Designing a minibinder against a DUF192 domain-containing protein

This site on a DUF192 domain-containing protein from the Terrabacteria group poses two chemical problems. Its exposed strand edges need backbone hydrogen bonds amid charged and aromatic side chains, while a neighboring patch of phenylalanine, leucine and methionine needs shelter from water.

Target sequence: MYLNTNKTKYKIITAKSFFKRLFGLMGKENINYGMLFPKCNSVHTFFMKENIDIIGLDENNEVIYKYENLSKNKVIKINNERKNTSILEMPQNSTKKIRIGTILIFENN

Starting binder: QNYVPLPPNVEKRPGVPLEIFTDKDAARMKAEHIARLRRILAKSKASGDGPEDAARLERILAEA

Predicted complex (target, then binder):
Amino acid sequence: MYLNTNKTKYKIITAKSFFKRLFGLMGKENINYGMLFPKCNSVHTFFMKENIDIIGLDENNEVIYKYENLSKNKVIKINNERKNTSILEMPQNSTKKIRIGTILIFENN
Amino acid sequence: QNYVPLPPNVEKRPGVPLEIFTDKDAARMKAEHIARLRRILAKSKASGDGPEDAARLERILAEA
């Protein structure tokens, strides 16, 4: 699965399994792909080796928040009882052109 | 008044209840997360299930 961001195409891995959701990008270096966490309203950067960009998505894949260059050992969440959001973890500085309100389209090419 | 401005590298839609935890709370949550990872590792070792995932957990926890 892929996401196009202003001339750059990123591979996106969906975190479906228990261990993929548990690990995320922990311990990874030179990250050049993204990870999508469906039905997820919180994210931590424990054990991260480098900064990452975080995109919050609603149920329609519309961007509702963006946190660029999130450093390690942080926690953020949507304080919402309904777990109807997704979290997209992206390489640092990869989301500069993504605006709040943009509907992200993920492609299978 | 409890006014906490968003960091300059954060943008959000108005009304989104985004919470950014303090470093103190995040450190407590990290300690709780480490304890959870140790329990998951112990279960994986006892069952023999997921040896590659168990090895990755061991490597992460060695840095804790």
């Amino acid at each position: 699965m892929y996401l196009n961001t202003n001339k750059t195409k990123y591979k996106i891995i969906t975190a479906k399994s228990f261990f993929k959701r548990l690990f995320g990008l922990m311990g990874k270096e030179n990250i050049n792909y993204g990870m999508l966490f469906p039905k997820c309203n919180s994210v931590h950067t424990f054990f991260m080796k480098e900064n990452i960009d975080i995109i919050g998505l609603d149920e329609n894949n519309e961007v509702i928040y963006k946190y660029e260059n999130l450093s390690k050992n942080k926690v953020i969440k949507i304080n919402n009882e309904r777990k109807n959001t997704s979290i997209l973890e992206m390489p640092q500085n990869s989301t500069k052109k993504i605006r709040i309100g943009t509907i992200l389209i993920f492609e299978n090419n | 008044q409890n006014y906490v401005p968003l960091p300059p590298n954060v943008e959000k839609r108005p009304g989104v209840p985004l919470e950014i935890f303090t470093d103190k709370d995040a450190a407590r949550m990290k300690a709780e997360h480490i304890a959870r990872l140790r329990r998951i590792l112990a279960k994986s070792k006892a069952s023999g299930d997921g040896p590659e995932d168990a090895a990755r957990l061991e490597r992460i926890l060695a840095e804790a």

The binder meets this surface with two strands and two helices. All structures and changes in binding described here are computed, and none has been confirmed by measurement. Replacements are always in the binder, and each variant is compared with the baseline, the best design so far.

L18Y/L57Q replaces a strand leucine touching target Tyr65 and Ile78 and a second-helix leucine touching target Phe23. The predicted grip loosens greatly. Tyr18 loses Ile78, while Gln57 stays against Phe23. A bulky ring may fit the strand poorly, and an amide may be costly to bury, but the two effects cannot be separated.

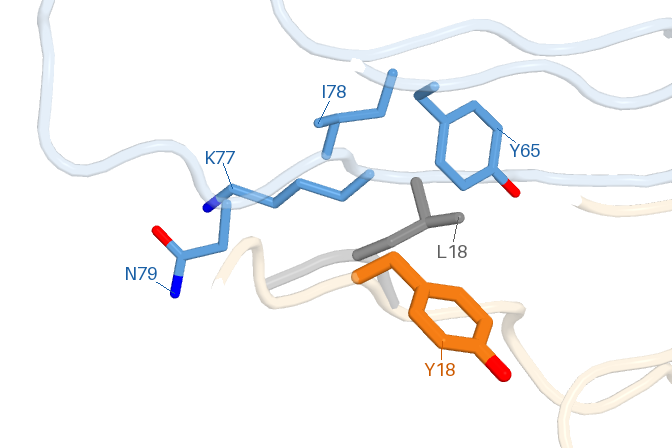
L18Y, with the old side chain gray, the new one orange, and target Tyr65, Lys77, Ile78 and Asn79 blue. These views use one predicted model apiece and draw its polar contacts as dashes; some don't hold up in repeat predictions, and the text doesn't count them.

E11K/D23W changes acids in the first strand and first helix that pair with target Lys66 and Lys74, respectively. It is expected to weaken binding. Both salt bridges disappear: Lys11 keeps its backbone bond to Lys66, and Trp23 finds no lasting partner. Lost charge complementarity is the likely cost.

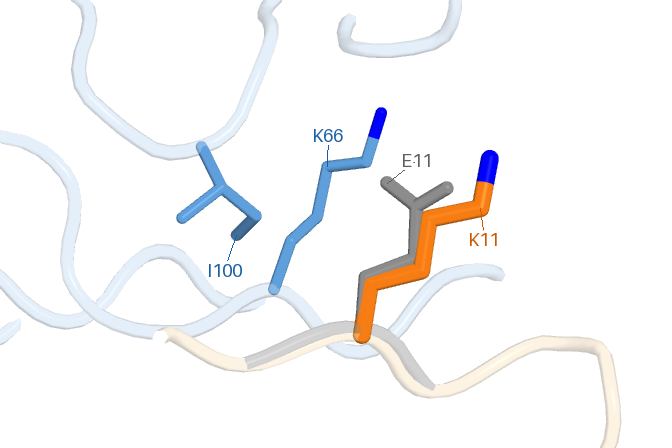
E11K beside target Lys66 and Ile100.

N9T/R13S/A64N alters three loop residues. Asn9 contacts target Tyr67 and Glu68, Arg13 pairs with target Asp58 and Glu62, and Ala64 touches target Phe47. The modelled effect is detrimental. Thr9 and Ser13 preserve the backbone pairing but give up Tyr67 and the salt bridges, while Asn64 retains Phe47. The lost side-chain interactions probably matter.

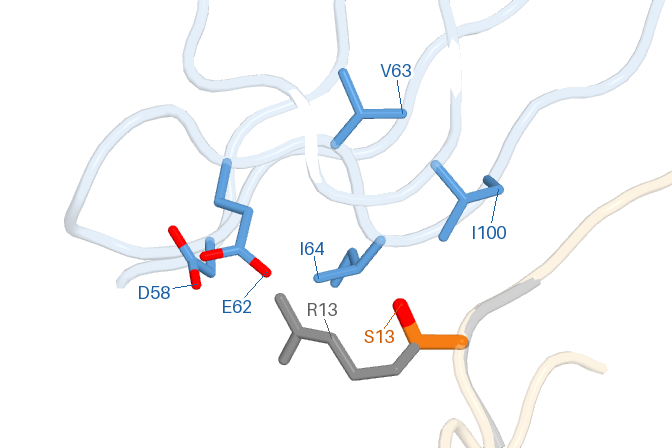
R13S near target Asp58, Glu62 and Ile64.

F21Y/R36F changes a strand phenylalanine lying against target Val75 and Lys77 and a first-helix arginine that only grazes target Leu22. Predicted binding comes out stronger, and this variant becomes the baseline. Tyr21 keeps the ring contacts and adds a hydrogen bond to Lys77, while Phe36 settles onto Leu22. The gain could come from the polar bond, the nonpolar cover or both.

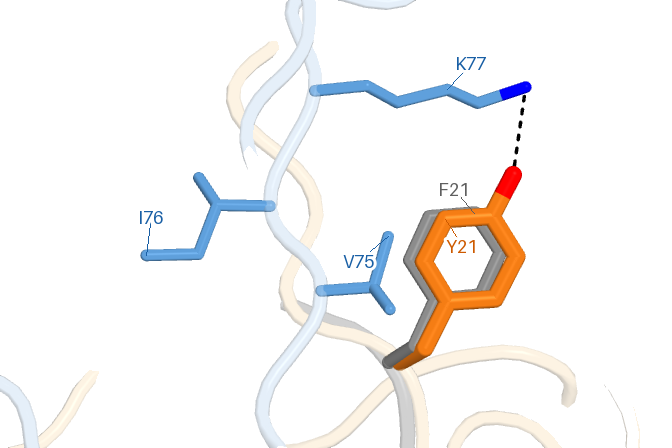
F21Y alongside target Val75, Ile76 and Lys77.

V10G/L57F/A64L replaces the first-strand valine on target Tyr67, along with the residues on target Phe23 and Phe47. The computed grip loosens sharply. Phe57 reaches additional target residues, Met26 and Phe47, and Leu64 keeps its contact, but Gly10 hardly meets Tyr67. Glycine removes a side chain and makes a strand more flexible, which may outweigh the added packing.

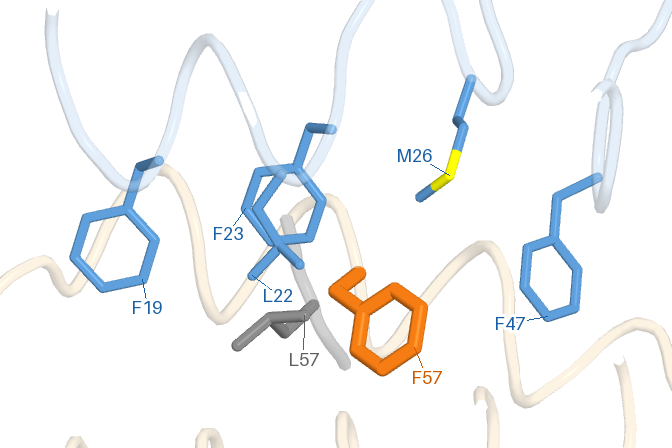
L57F facing target Phe23, Met26 and Phe47.

R13M/K30Y removes the arginine paired with target Asp58 and Glu62, and a first-helix lysine that lies on target Phe46 and Phe47 and bonds to Asn73. Binding is expected to weaken. Met13 rests against target Glu62, Ile64 and Ile100, and Tyr30 retains both phenylalanines. Packing apparently fails to compensate for the missing salt bridges and hydrogen bond.

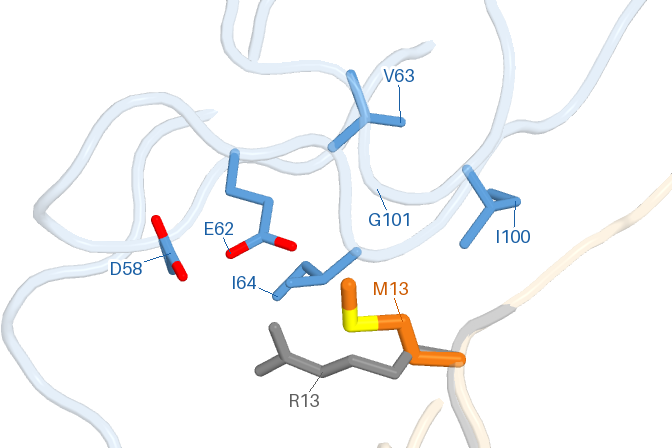
R13M among target Asp58, Glu62, Ile64 and Ile100.

L37Q/D53Q changes a first-helix leucine on target Leu22 and a second-helix aspartate on target Phe19 and Phe23. The predicted effect is neutral, so the baseline stays. Gln37 makes only glancing contacts, while Gln53 keeps both rings. Binder Phe36 now reaches target Phe18, perhaps offsetting the loss of the leucine.

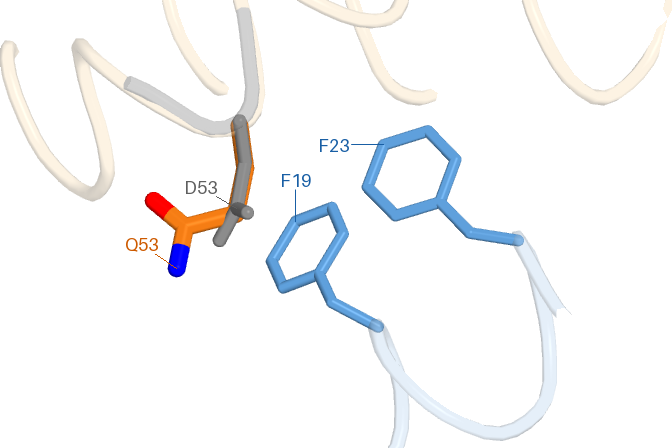
D53Q beside target Phe19 and Phe23.

V10N/A26P/E63Q replaces the valine on target Tyr67, a first-helix alanine at the fringe of the interface, and a second-helix glutamate paired with target Lys49. Computed binding comes out far weaker. Asn10 still touches Tyr67, but binder Asn9 loses its backbone pairing with target Glu68, and Gln63 trades the salt bridge for a hydrogen bond. A disturbed strand, lost charge and proline strain in the helix could all contribute.

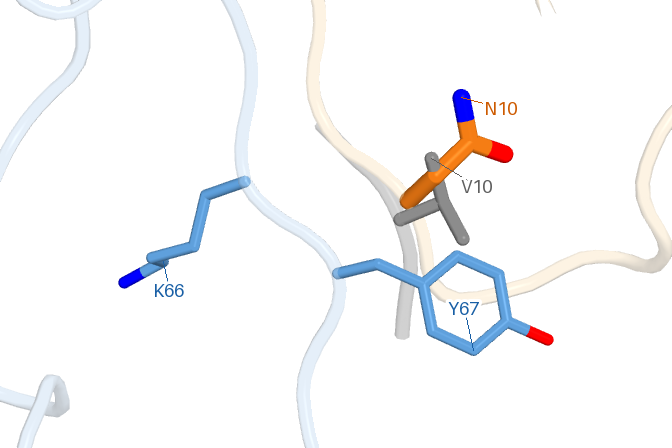
V10N next to target Lys66 and Tyr67.

Y21A/I60M changes the tyrosine on target Val75 and Lys77 and a second-helix isoleucine on target Phe23, Met26 and Phe47. The modelled grip becomes much looser. Met60 keeps the same partners, whereas Ala21 loses both the packing and the hydrogen bond with Lys77. The missing ring is therefore the likelier cause.

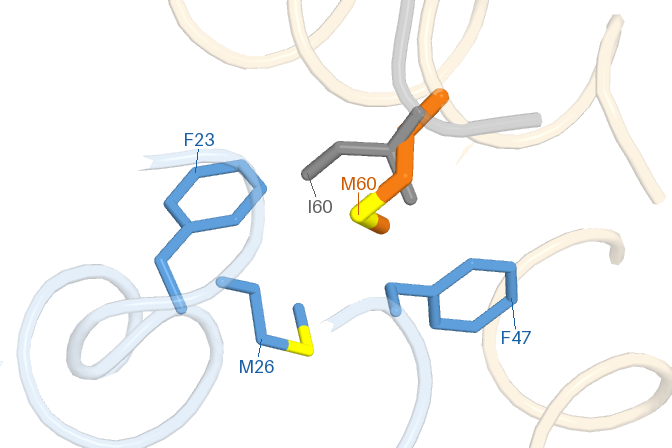
I60M against target Phe23, Met26 and Phe47.

L18M/I40R/L57F alters the leucine on target Tyr65, Ile76 and Ile78, a first-helix isoleucine on target Phe18, Phe19 and Leu22, and the leucine on target Phe23. It is expected to weaken binding greatly. Met18 keeps its partners and Phe57 gains some, but Arg40 retains only target Phe18. Placing a charge against this oily patch is a plausible penalty.

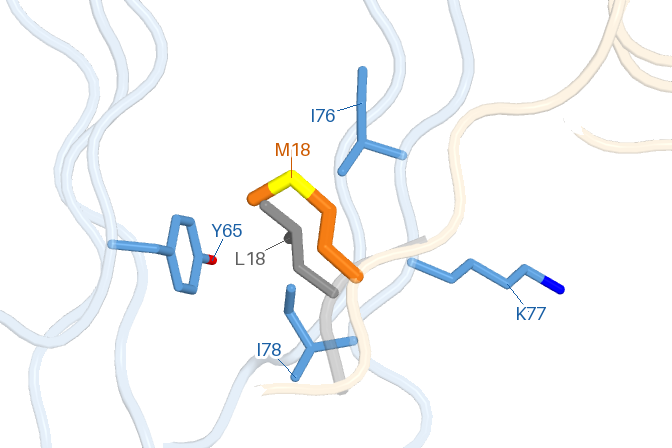
L18M beside target Tyr65, Ile76 and Ile78.

D25A/H33F/G50H changes a first-helix histidine that bonds to target His44 and touches Phe46, plus a helix aspartate and a loop glycine with no stable target contacts. The predicted effect is favorable, and all three replacements join the baseline. Phe33 gives up the hydrogen bond but spans target Leu22, Met26, His44, Phe46 and Phe47. His50 reaches target Phe19, while Ala25 stays out of contact. Broader nonpolar burial probably helps, although no replacement is tested alone.

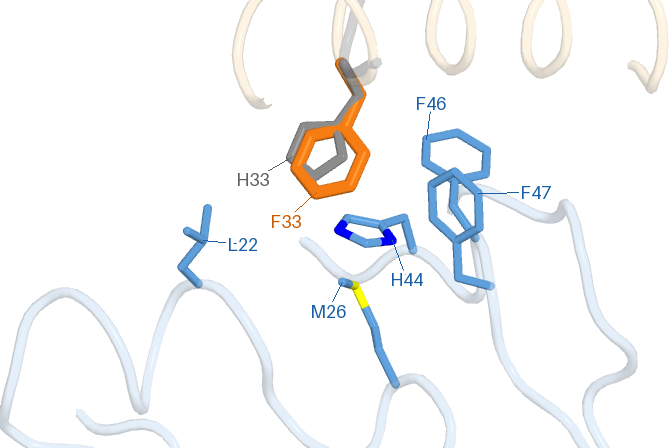
H33F among target Leu22, Met26, His44, Phe46 and Phe47.

I20V/Y21F/D53N changes a strand isoleucine on target Tyr67 and Ile76, the tyrosine bonded to target Lys77, and the aspartate on target Phe19 and Phe23. Modelled binding comes out about equal, and the baseline is kept. Val20 loses Tyr67, Phe21 loses the bond to Lys77, and Asn53 keeps both rings. This suggests that the ring at binder position 21 matters more than its hydroxyl.

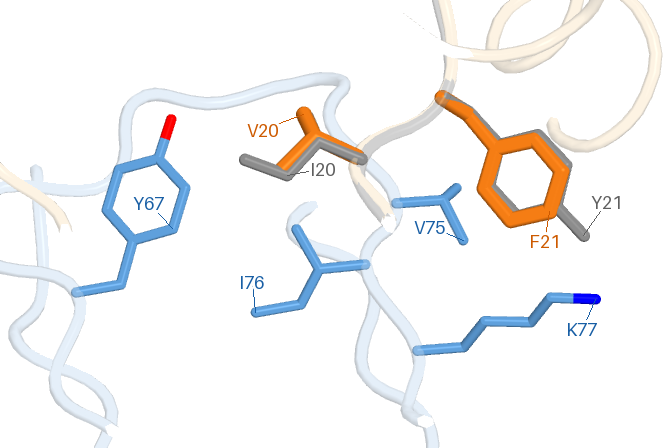
Y21F and I20V with target Tyr67, Val75, Ile76 and Lys77.

E19Q/K30R replaces a strand glutamate contacting target Lys77 and Asn79 and the lysine contacting target Phe46, Phe47 and Asn73. The predicted grip neither tightens nor loosens, so neither is adopted. Gln19 keeps its backbone bond to Lys77, and Arg30 still covers the phenylalanines. Both lose their asparagine contacts, which seem dispensable.

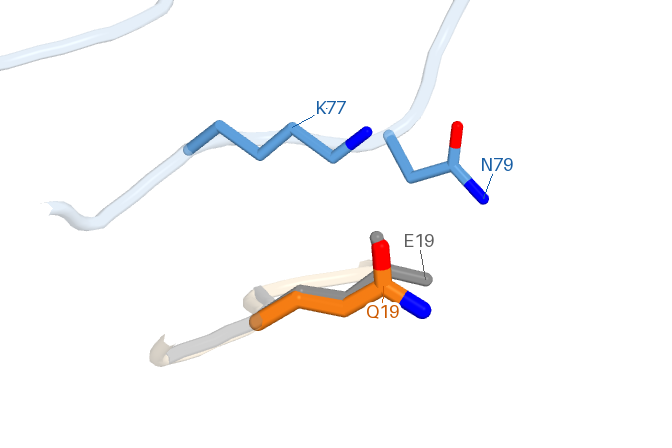
E19Q near target Lys77 and Asn79.

L18R/F33Y/I60V changes the leucine on target Tyr65 and Ile78, the phenylalanine nestled beside target His44, and the isoleucine on target Phe23, Met26 and Phe47. Binding is expected to be far weaker. Tyr33 adds hydrogen bonds to His44 and the backbone of target Leu22, but Arg18 has no steady partner and Val60 loses Phe23. Lost hydrophobic contact may dominate, and burying a hydroxyl may carry its own cost.

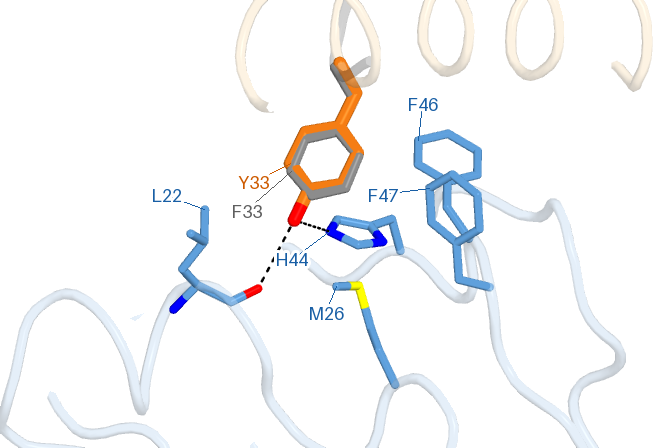
F33Y amid target Leu22, Met26, His44, Phe46 and Phe47.

E19Q/I60F revisits the glutamate on target Lys77 and Asn79 and the isoleucine on target Phe23, Met26 and Phe47. The computed effect is neutral, leaving the baseline in place. Gln19 keeps its contacts this time. Phe60 adds target Gly27, while binder Lys30 and Ala64 lose Phe47, so the larger ring may simply redistribute the packing.

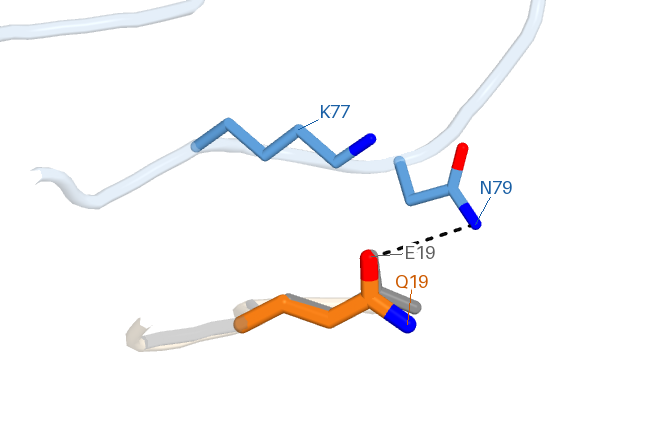
E19Q alongside target Lys77 and Asn79.

K12R/Y21F/R56Q alters a strand lysine on target Tyr65, the tyrosine bonded to target Lys77, and a second-helix arginine that touches target Phe23 and bonds to the Met26 backbone near Lys28. Predicted binding roughly matches the baseline, which stays. The packing survives, but both side-chain hydrogen bonds go. Gln56 also removes a positive charge near Lys28, possibly balancing the loss.

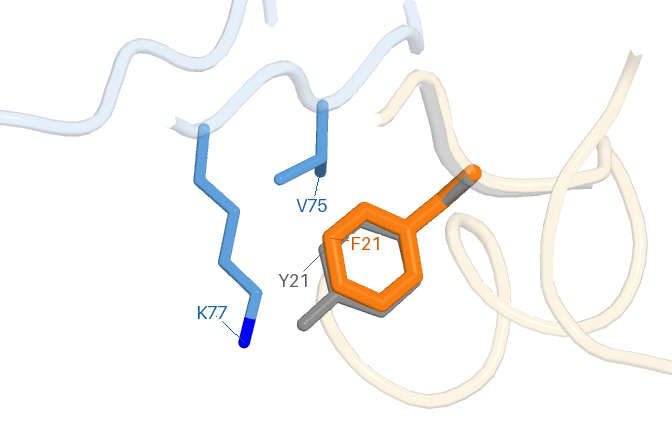
Y21F against target Val75 and Lys77.

N9Y/V10S replaces neighbors that both touch target Tyr67, with the asparagine also bonding to target Glu68. The modelled grip loosens markedly. Tyr9 loses those bonds and only skims the surface, although Ser10 still meets Tyr67. Farther away, binder Tyr3 and Tyr21 lose target Lys77, suggesting a disturbance that spreads beyond the first strand.

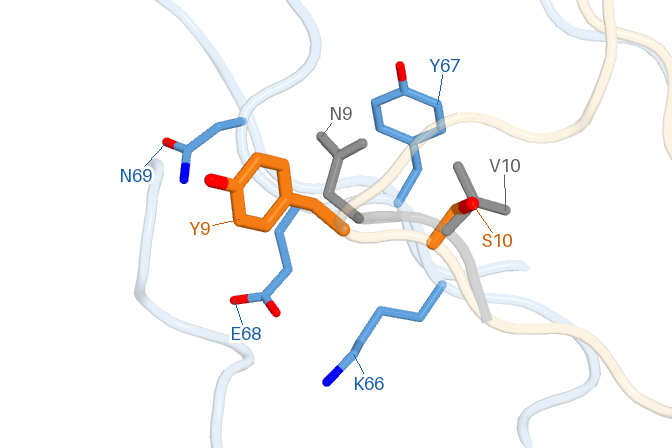
N9Y and V10S beside target Lys66, Tyr67, Glu68 and Asn69.

E19N/D53E/R56K changes the glutamate on target Lys77 and Asn79, the aspartate on target Phe19 and Phe23, and the arginine on target Phe23 and Met26. It is expected to leave binding about as it is, and is not carried forward. Asn19 keeps only its backbone bond, Glu53 retains both rings, and Lys56 keeps Phe23 but loses the Met26 bond. These positions appear to accept various polar side chains.

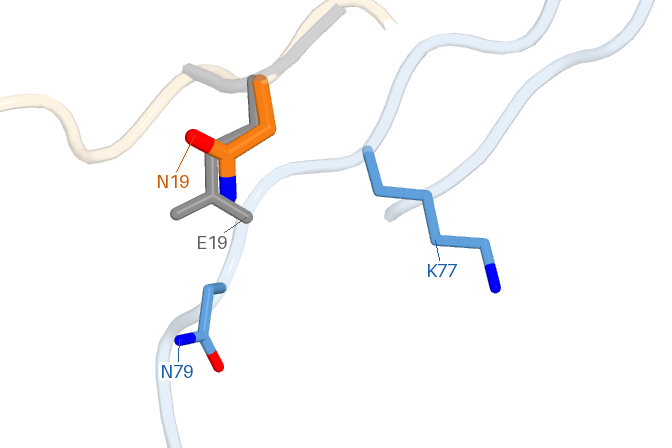
E19N near target Lys77 and Asn79.

V10E/A26V/M29I replaces the valine on target Tyr67, the fringe alanine, and a first-helix methionine on target Phe46 and Val75. The predicted effect is strongly detrimental. Glu10 bonds to target Tyr65 and Val26 gains Phe46 and Val75, but Ile29 loses Val75 and binder Ile20 loses Tyr67. Every variant lacking Val10 fares similarly, which suggests that its nonpolar, strand-favoring shape matters, though it is never replaced alone.

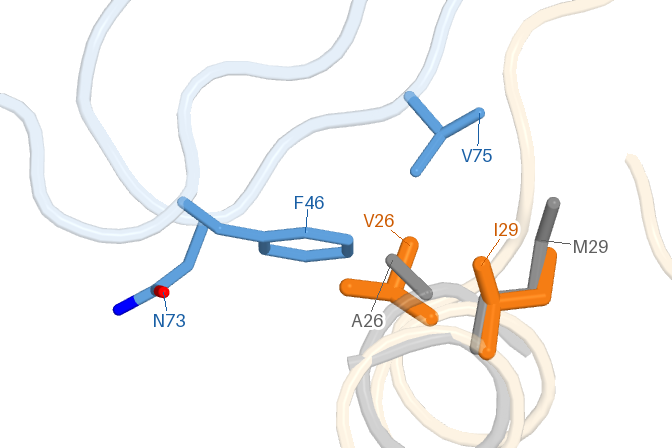
A26V and M29I facing target Phe46, Asn73 and Val75.

The best design carries F21Y/D25A/H33F/R36F/G50H. It is predicted to bind far better than the starting binder, and its interface is modelled with confidence.

Final sequence: QNYVPLPPNVEKRPGVPLEIYTDKAAARMKAEFIAFLRRILAKSKASGDHPEDAARLERILAEA

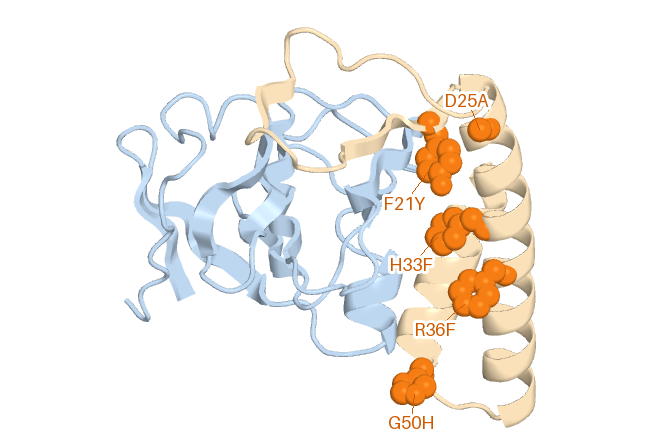
The final complex, with the target pale blue, the binder pale orange, and side chains that differ from the start as orange spheres.

Along the strands, the predictions favor backbone pairing supported by well-fitted side chains: Asn9 and Val10 at target Tyr67 and Glu68, Leu18 at target Tyr65 and Ile78, and an aromatic ring at binder position 21 over target Val75 and Lys77. They also favor Arg13 opposite target Asp58 and Glu62, and acids at binder positions 11 and 23 near the target's lysines. Over the hydrophobic patch, the preferred binder places Phe33, Phe36, Ile40 and Leu57, with His50 at the edge and isoleucine or phenylalanine at position 60. Binder positions 19, 53 and 56 tolerate polar alternatives.

Because the replacements come in groups, these preferences remain inferences. The predictions argue against glycine or polar residues at binder position 10, arginine at 18 or 40, removal of the ring at 21, and loss of the charge at 13. Extra contacts elsewhere do not rescue predicted binding in any variant that makes those changes.